Designing a minibinder against a C-GCAxxG-C-C family protein

A surface that mixes hydrocarbon with charge poses a chemical problem: a binder must cover the greasy parts without burying charged groups unpaired. The target here, a C-GCAxxG-C-C family protein from Absicoccus, offered such a surface, built mostly from helices. All structures and binding effects below were model predictions, and experiments might show otherwise.

Target sequence: MKEPSEELIEQIAHDFTQEHMMCSQVTFAYAAKKLGYNVDTAKHMASIFGGGMMNGERCGALTGALMGLGLKYGHSGPEDKANEQTLQAKKKALEAAFMDQYHSLLCKDVIGANFGTPEGQKKIQEEQLTKNCPLLTARVCMLLDELL

Starting minibinder, 91 residues: GYRFQYETNNLVYVLPTEKDGYLILNVDILGGKRPYVATITNAKDPSKTYIVDEFKLEKNKFGWVASGTVTIPLSEADSDFIVTAEKKKKQ

Computed backbone of the complex, before any changes:
């Protein structure tokens, strides 16, 4: 993956440190802003997907980005499926790039502990296991720049 | 334990370790390729200020990390610190 620009890193740092956003909120809000959708609505919808849905499951940066792909390429009924093949191809491209870089789609594997257990939460706090997540989130935002 | 109040827009993380009568503060700054200056100040005594201005740059699977350390005698250490970080001017 290409390196994020200093400008993108500063924006992502602000999102995490000043706005206290979860990775899923950052990527979905990023997509929403790019596509002209209401950013506050995107933040609300993405609120539960961080920390791998708080259970160490699918990485929140990915779930927010997948919702972002849905904003542009999704469908809501039988007459709204023109982009279905494109949506599926973009999902595969996003997940393949992520897997190639991080070797798992799961939050618990990427950071080395599970948010879904008291032991995992303690380890995450004591060892600062999420300190790299803002950089990972910035790279997913860069993938969204290519895919949207 | 120790508390760090981060007054910076940089992604800064400080990890304290006590060893042999010293407090070792490892400072990581994530995402930048250029040198930084970090300032760690005793929250109760601003005259006790520690500068980290020699950072080693390395890249991991997440990106670039600038890492530096400062060592403080435990007799001078307190539990609360204020942390700032700024980019150095390009050479």
């Amino acid at each position: 993956m290409k390196e994020p620009s200093e400008e993108l890193i500063e924006q992502i740092a602000h999102d995490f440190t000043q706005e206290h956003m979860m990775c899923s909120q950052v990527t979905f809000a990023y997509a929403a802003k790019k596509l002209g959708y209401n950013v506050d609505t995107a933040k609300h919808m993405a609120s539960i997907f961080g920390g791998g849905m708080m259970n160490g499951e699918r990485c929140g940066a990915l779930t927010g980005a997948l919702m972002g792909l849905g904003l542009k390429y999704g469908h809501s009924g039988p007459e709204d499926k023109a982009n279905e093949q494109t949506l599926q191809a973009k999902k595969k491209a996003l997940e393949a790039a992520f897997m190639d870089q991080y070797h798992s789609l799961l939050c618990k594997d990427v950071i080395g502990a599970n948010f879904g257990t008291p032991e995992g939460q303690k380890k995450i706090q004591e060892e600062q296991l999420t300190k790299n997540c803002p950089l990972l989130t910035a790279r997913v935002c860069m993938l969204l720049d290519e895919l949207l | 334990g120790y508390r760090f109040q981060y007054e910076t827009n940089n992604l800064v993380y400080v990890l304290p370790t006590e060893k042999d009568g010293y407090l070792i503060l490892n400072v990581d700054i994530l995402g930048g390729k250029r040198p930084y200056v970090a300032t760690i100040t005793n929250a109760k005594d601003p005259s006790k200020t520690y500068i980290v201005d020699e950072f080693k740059l390395e890249k991991n699977k997440f990106g670039w990390v600038a890492s530096g350390t400062v060592t403080i005698p435990l007799s001078e250490a307190d539990s609360d610190f204020i942390v700032t970080a700024e980019k150095k001017k390009k050479q």

At the start, binder Leu11, Leu30 and Phe62 covered a patch around target Pro134, Leu135 and Leu136. Binder Arg34, Lys59 and Lys87 paired with an acidic stretch comprising target Glu3, Glu6 and Glu10, while binder Asp28 paired with target Lys131. Each design was made from, and compared with, the best binder so far, called the parent sequence.

The first design changed Asn10 to Ile, at a loop position with no stable target contact. This replacement probably improved binding greatly, according to the prediction. Ile10 only grazed target Glu10, but neighboring Asn9 gained packing and a hydrogen bond with target His14, so the benefit may have come from repositioning the loop. Ile10 was carried forward.

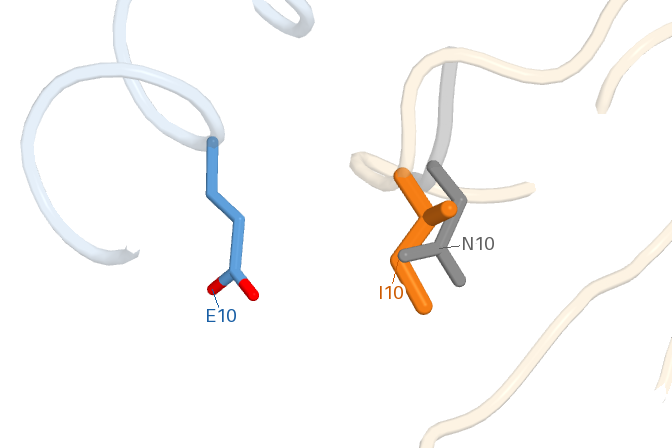
Asn10 to Ile near target Glu10, with the old side chain gray, the new one orange and target residues blue. Throughout, dashed lines are the polar contacts of just the one model drawn; the text counts only contacts that most of the models share.

Consider Leu30 to Tyr, in strand 3, where leucine rested against target Lys131 and Leu135. It hurt predicted binding badly. Tyrosine kept those partners, but binder Phe62 lost a backbone hydrogen bond to target Arg139, suggesting that the larger ring shifted the binder.

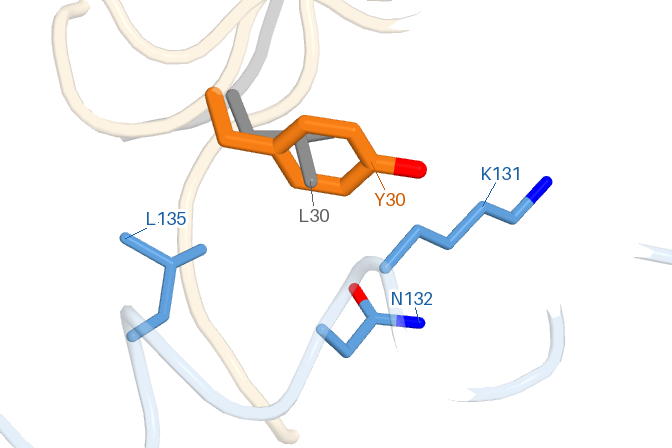
Leu30 to Tyr beside target Lys131, Asn132 and Leu135.

Leu30 to Gln came with Phe62 to Tyr, in a loop where phenylalanine nestled among target Tyr102, Val110, Asn132 and Leu136. For this variant, the modelled interface bound far worse. No reliable binding arrangement emerged. Both replacements added polar groups that may have been costly to bury, but their effects could not be separated.

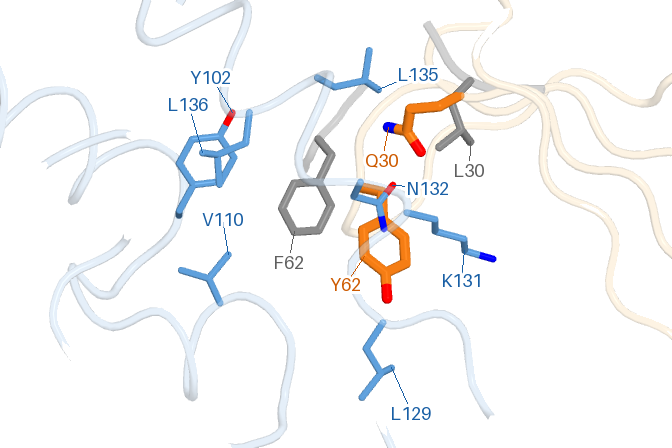
Phe62 to Tyr and Leu30 to Gln, overlaid on the parent's pose near target Tyr102, Val110, Lys131 and Leu135.

Another design combined Lys61 to Ser with Lys87 to Tyr. Loop residue Lys61 lay against target Tyr102, its backbone hydrogen-bonded to Gln101 and Arg139, while Lys87 in strand 8 formed salt bridges with target Glu6 and Glu10. Here is what the pair did: it lowered predicted affinity sharply. The binder could not be placed confidently, perhaps owing to lost packing, lost charge pairing or both.

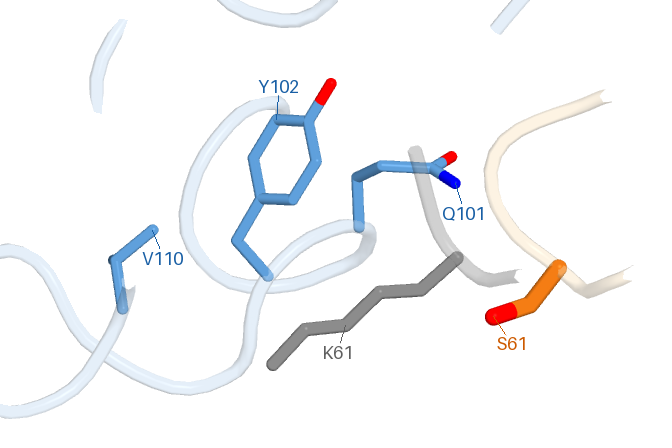
Lys61 to Ser, overlaid on the parent's pose near target Gln101, Tyr102 and Val110.

Phe62 to Gly removed the ring lying against target Tyr102, Val110 and Leu136. Introduced into the parent sequence, it produced a large loss in computed binding. No dependable complex was predicted, suggesting that the ring served as a hydrophobic anchor.

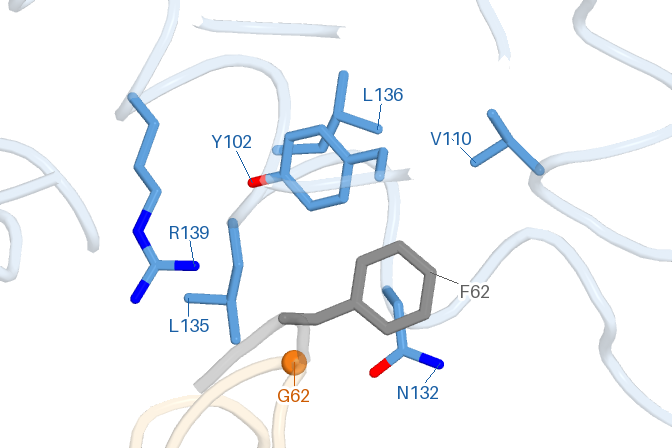
Phe62 to Gly, overlaid on the parent's pose among target Tyr102, Val110, Asn132 and Leu136.

Asn9 to His changed the loop partner of target His14, and Lys87 to Ala changed the partner of target Glu6 and Glu10. Together they probably impaired binding, as modelled. His9 lay against Glu10 instead of His14, and Ala87 made no lasting contact. Either missing polar interaction could have been responsible.

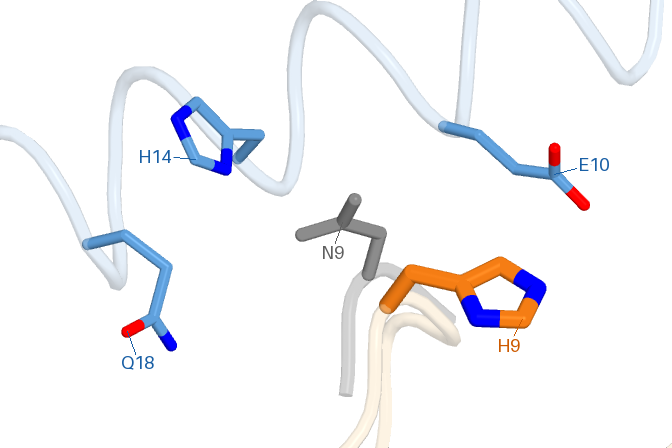
Asn9 to His near target Glu10, His14 and Gln18.

Thr8 to Gln and Gly31 to Val altered loop residues that lightly touched the target, the former at Thr17 and Gln18, the latter at Ile9 and Leu135. This pair hurt predicted binding severely and left the binder's placement uncertain. Branched valine may have crowded the space around glycine, although Gln8 could also have contributed.

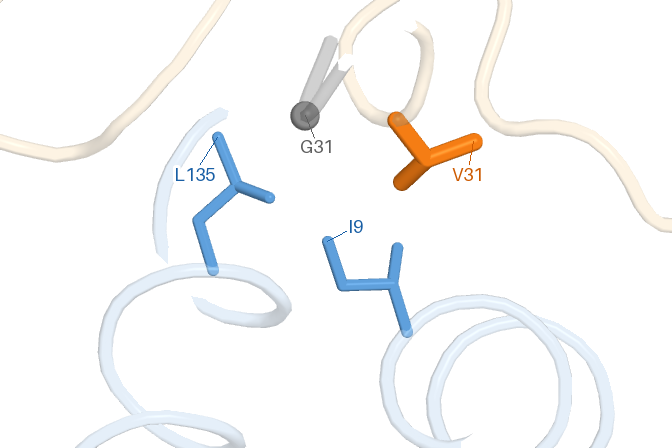
Gly31 to Val beside target Ile9 and Leu135.

Gly31 to Trp then changed that position beside target Ile9 and Leu135 alone. For this variant, the interface was predicted to bind far worse. No convincing pose emerged, so the loop may have needed glycine's small size or its unusual backbone freedom.

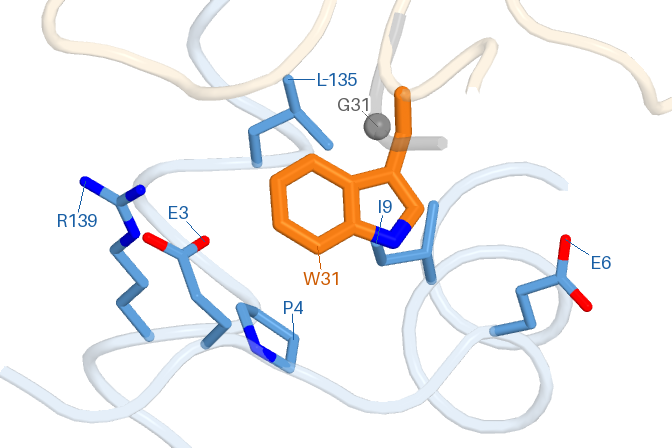
Gly31 to Trp near target Glu3, Glu6, Ile9 and Leu135.

Tyr13 to Gln, in strand 2, replaced a ring that leaned on target Lys131 and hydrogen-bonded to its backbone. The effect on this binder was a steep fall in computed affinity. Glutamine preserved both interactions, but binder Asn9, Leu11 and Leu30 lost packing against target His14, Leu135 and Lys131, respectively. The rigid ring may have braced the wider interface.

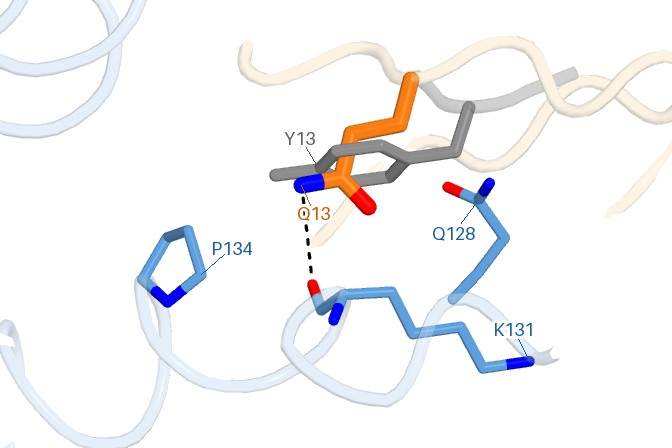
Tyr13 to Gln near target Gln128, Lys131 and Pro134.

Gly63 to Leu added a side chain in strand 7, where glycine skimmed target Glu3, Leu135 and Arg139. Placed in the parent sequence, it produced a large predicted loss in binding. The binder had no well-defined position, plausibly because leucine lacked room next to Phe62.

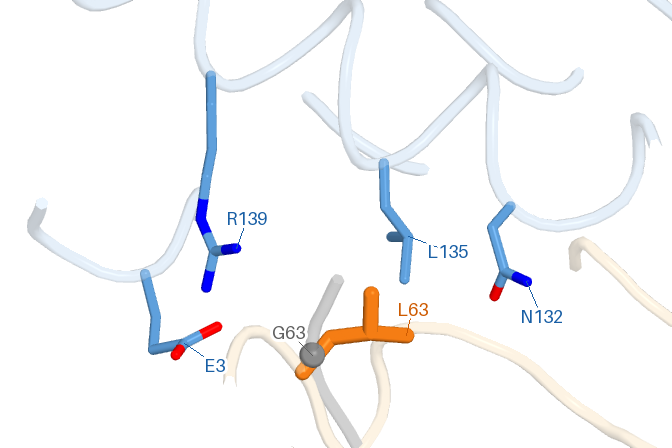
Gly63 to Leu, overlaid on the parent's pose near target Glu3, Leu135 and Arg139.

Tyr13 to Phe removed the hydroxyl that bonded to the backbone of target Lys131, while Phe62 to Ser removed the ring beside target Tyr102. By the prediction, these replacements probably impaired binding greatly. No trustworthy pose remained. The earlier glycine replacement suggested that losing Phe62 could suffice, leaving the hydroxyl's value unknown.

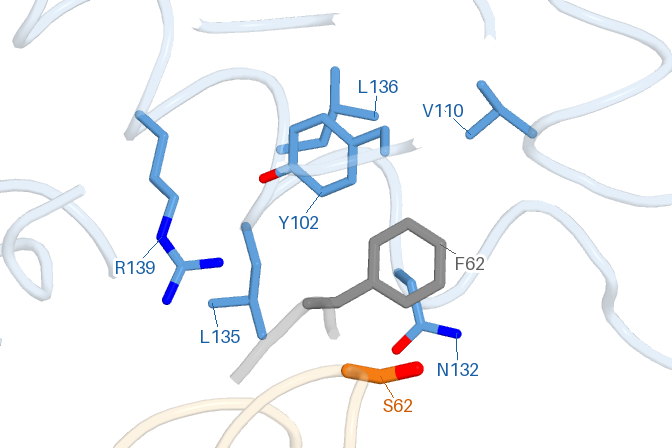
Phe62 to Ser, overlaid on the parent's pose among target Tyr102, Val110 and Leu136.

Consider next Leu11 to Ala with Lys61 to Arg. Loop residue Leu11 covered target Ile9, Ala13, Pro134 and Leu135, and Lys61 lay along target Tyr102. The combination hurt modelled binding. Ala11 only brushed the target, Arg61 traded Tyr102 packing for a hydrogen bond to the Val110 backbone, and binder Asn9 let go of target His14. Reduced hydrophobic burial was a plausible cause, though neither replacement was isolated.

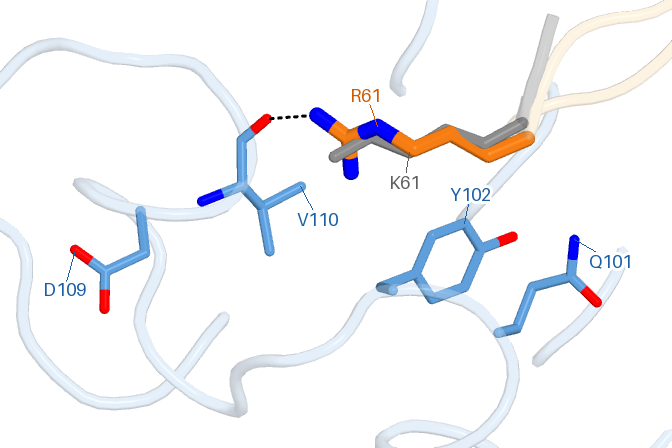
Lys61 to Arg near target Gln101, Tyr102 and Val110.

Lys87 to Arg kept the positive charge facing target Glu6 and Glu10. For this variant, the computed interface bound worse. Arginine retained the salt bridges and added packing against Glu6, so the contacts did not explain the result.

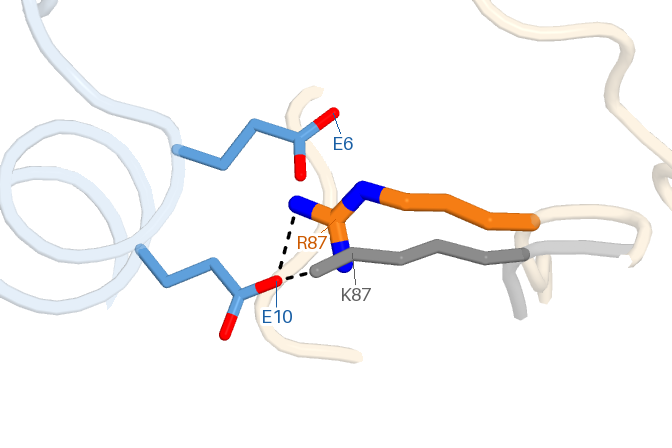
Lys87 to Arg beside target Glu6 and Glu10.

Leu15 to Gln, where strand 2 rested on target Gln128, accompanied Gly31 to Ser, near target Ile9 and Leu135. Here is what they did: they lowered predicted affinity. Gln15 only grazed target Glu126 and Gln128, and Ser31 only Ile9. Looser packing at position 15 or the loss of glycine could have accounted for this.

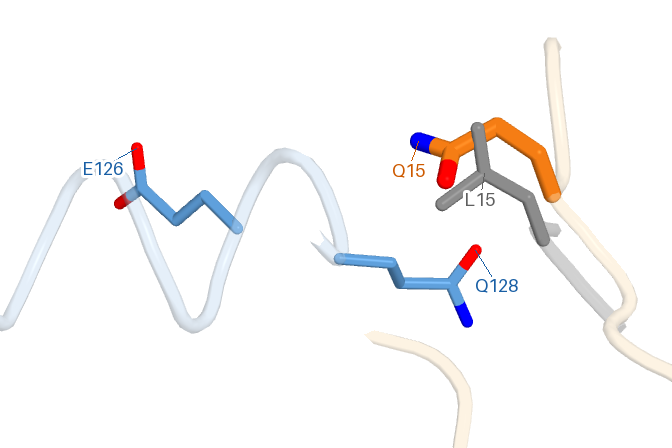
Leu15 to Gln near target Glu126 and Gln128.

Val65 to Glu put a charge on strand 7, where valine had no persistent target contact. Introduced into the parent sequence, which still carried only the Ile10 change, it produced a gain in predicted binding. Glu65 formed a salt bridge with target Lys131, and binder Leu30 regained its original packing against target Asn132. The acid likely complemented Asp28 around that lysine. Glu65 was carried forward.

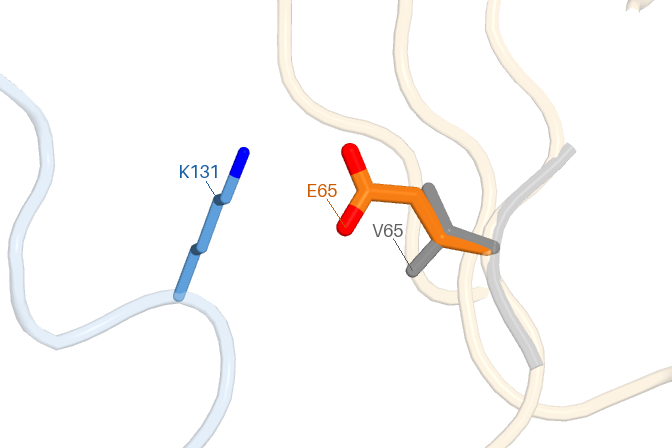
Val65 to Glu beside target Lys131.

Tyr6 to Val came with Gly32 to Arg. In strand 1, the Tyr6 backbone hydrogen-bonded to target Gln18, while loop residue Gly32 had no consistent partner. The pair probably improved binding, as computed. Val6 kept the backbone bond. Arg32 lay across target Glu3, Glu6 and Ile9, formed a salt bridge with Glu3 and hydrogen-bonded to the Pro4 backbone. A long cationic side chain seemed suited to this acidic stretch, but neither replacement was tested alone. Both were kept.

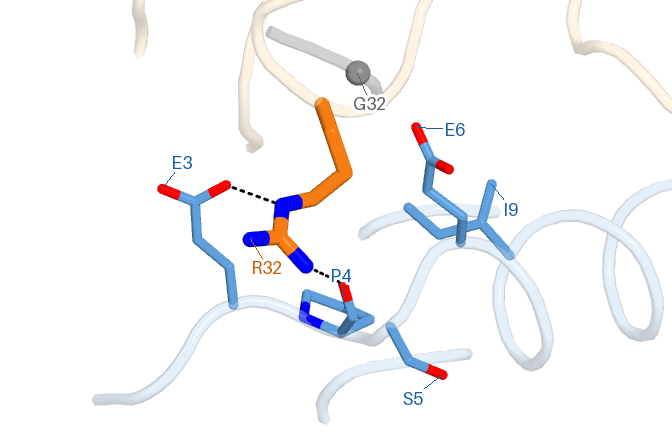
Gly32 to Arg near target Glu3, Pro4, Glu6 and Ile9.

The best design overall combined Tyr6 to Val, Asn10 to Ile, Gly32 to Arg and Val65 to Glu. It had a confidently modelled interface and was predicted to bind far better than the start.

Final sequence: GYRFQVETNILVYVLPTEKDGYLILNVDILGRKRPYVATITNAKDPSKTYIVDEFKLEKNKFGWEASGTVTIPLSEADSDFIVTAEKKKKQ

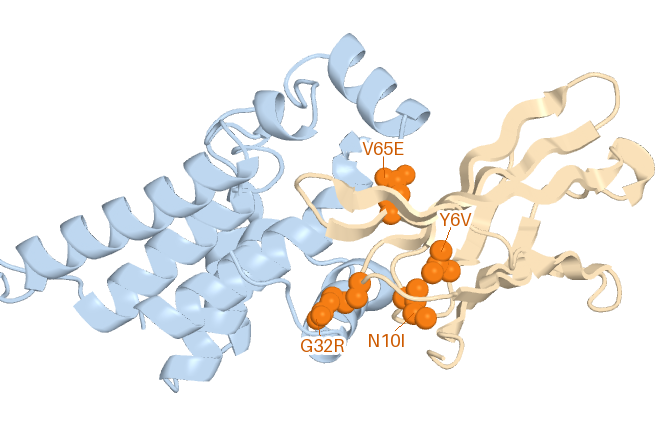
The final complex, with the target pale blue, the binder pale orange and side chains that differ from the start as orange spheres.

The predictions favored a hydrophobic center of binder Leu11, Leu30 and Phe62, supported by the Tyr13 ring, with Ile10 beside an Asn9 that hydrogen-bonded to target His14. Around that center they favored complementary charges: Arg32 and Lys87 toward the target's glutamates, and Asp28 and Glu65 toward target Lys131. They disfavored removing the ring at binder position 13 or 62, adding bulk at Gly31 or Gly63, placing tyrosine at position 30, and even exchanging Lys87 for arginine. The designs they preferred left the central side chains intact and changed positions whose side chains had scarcely engaged the target.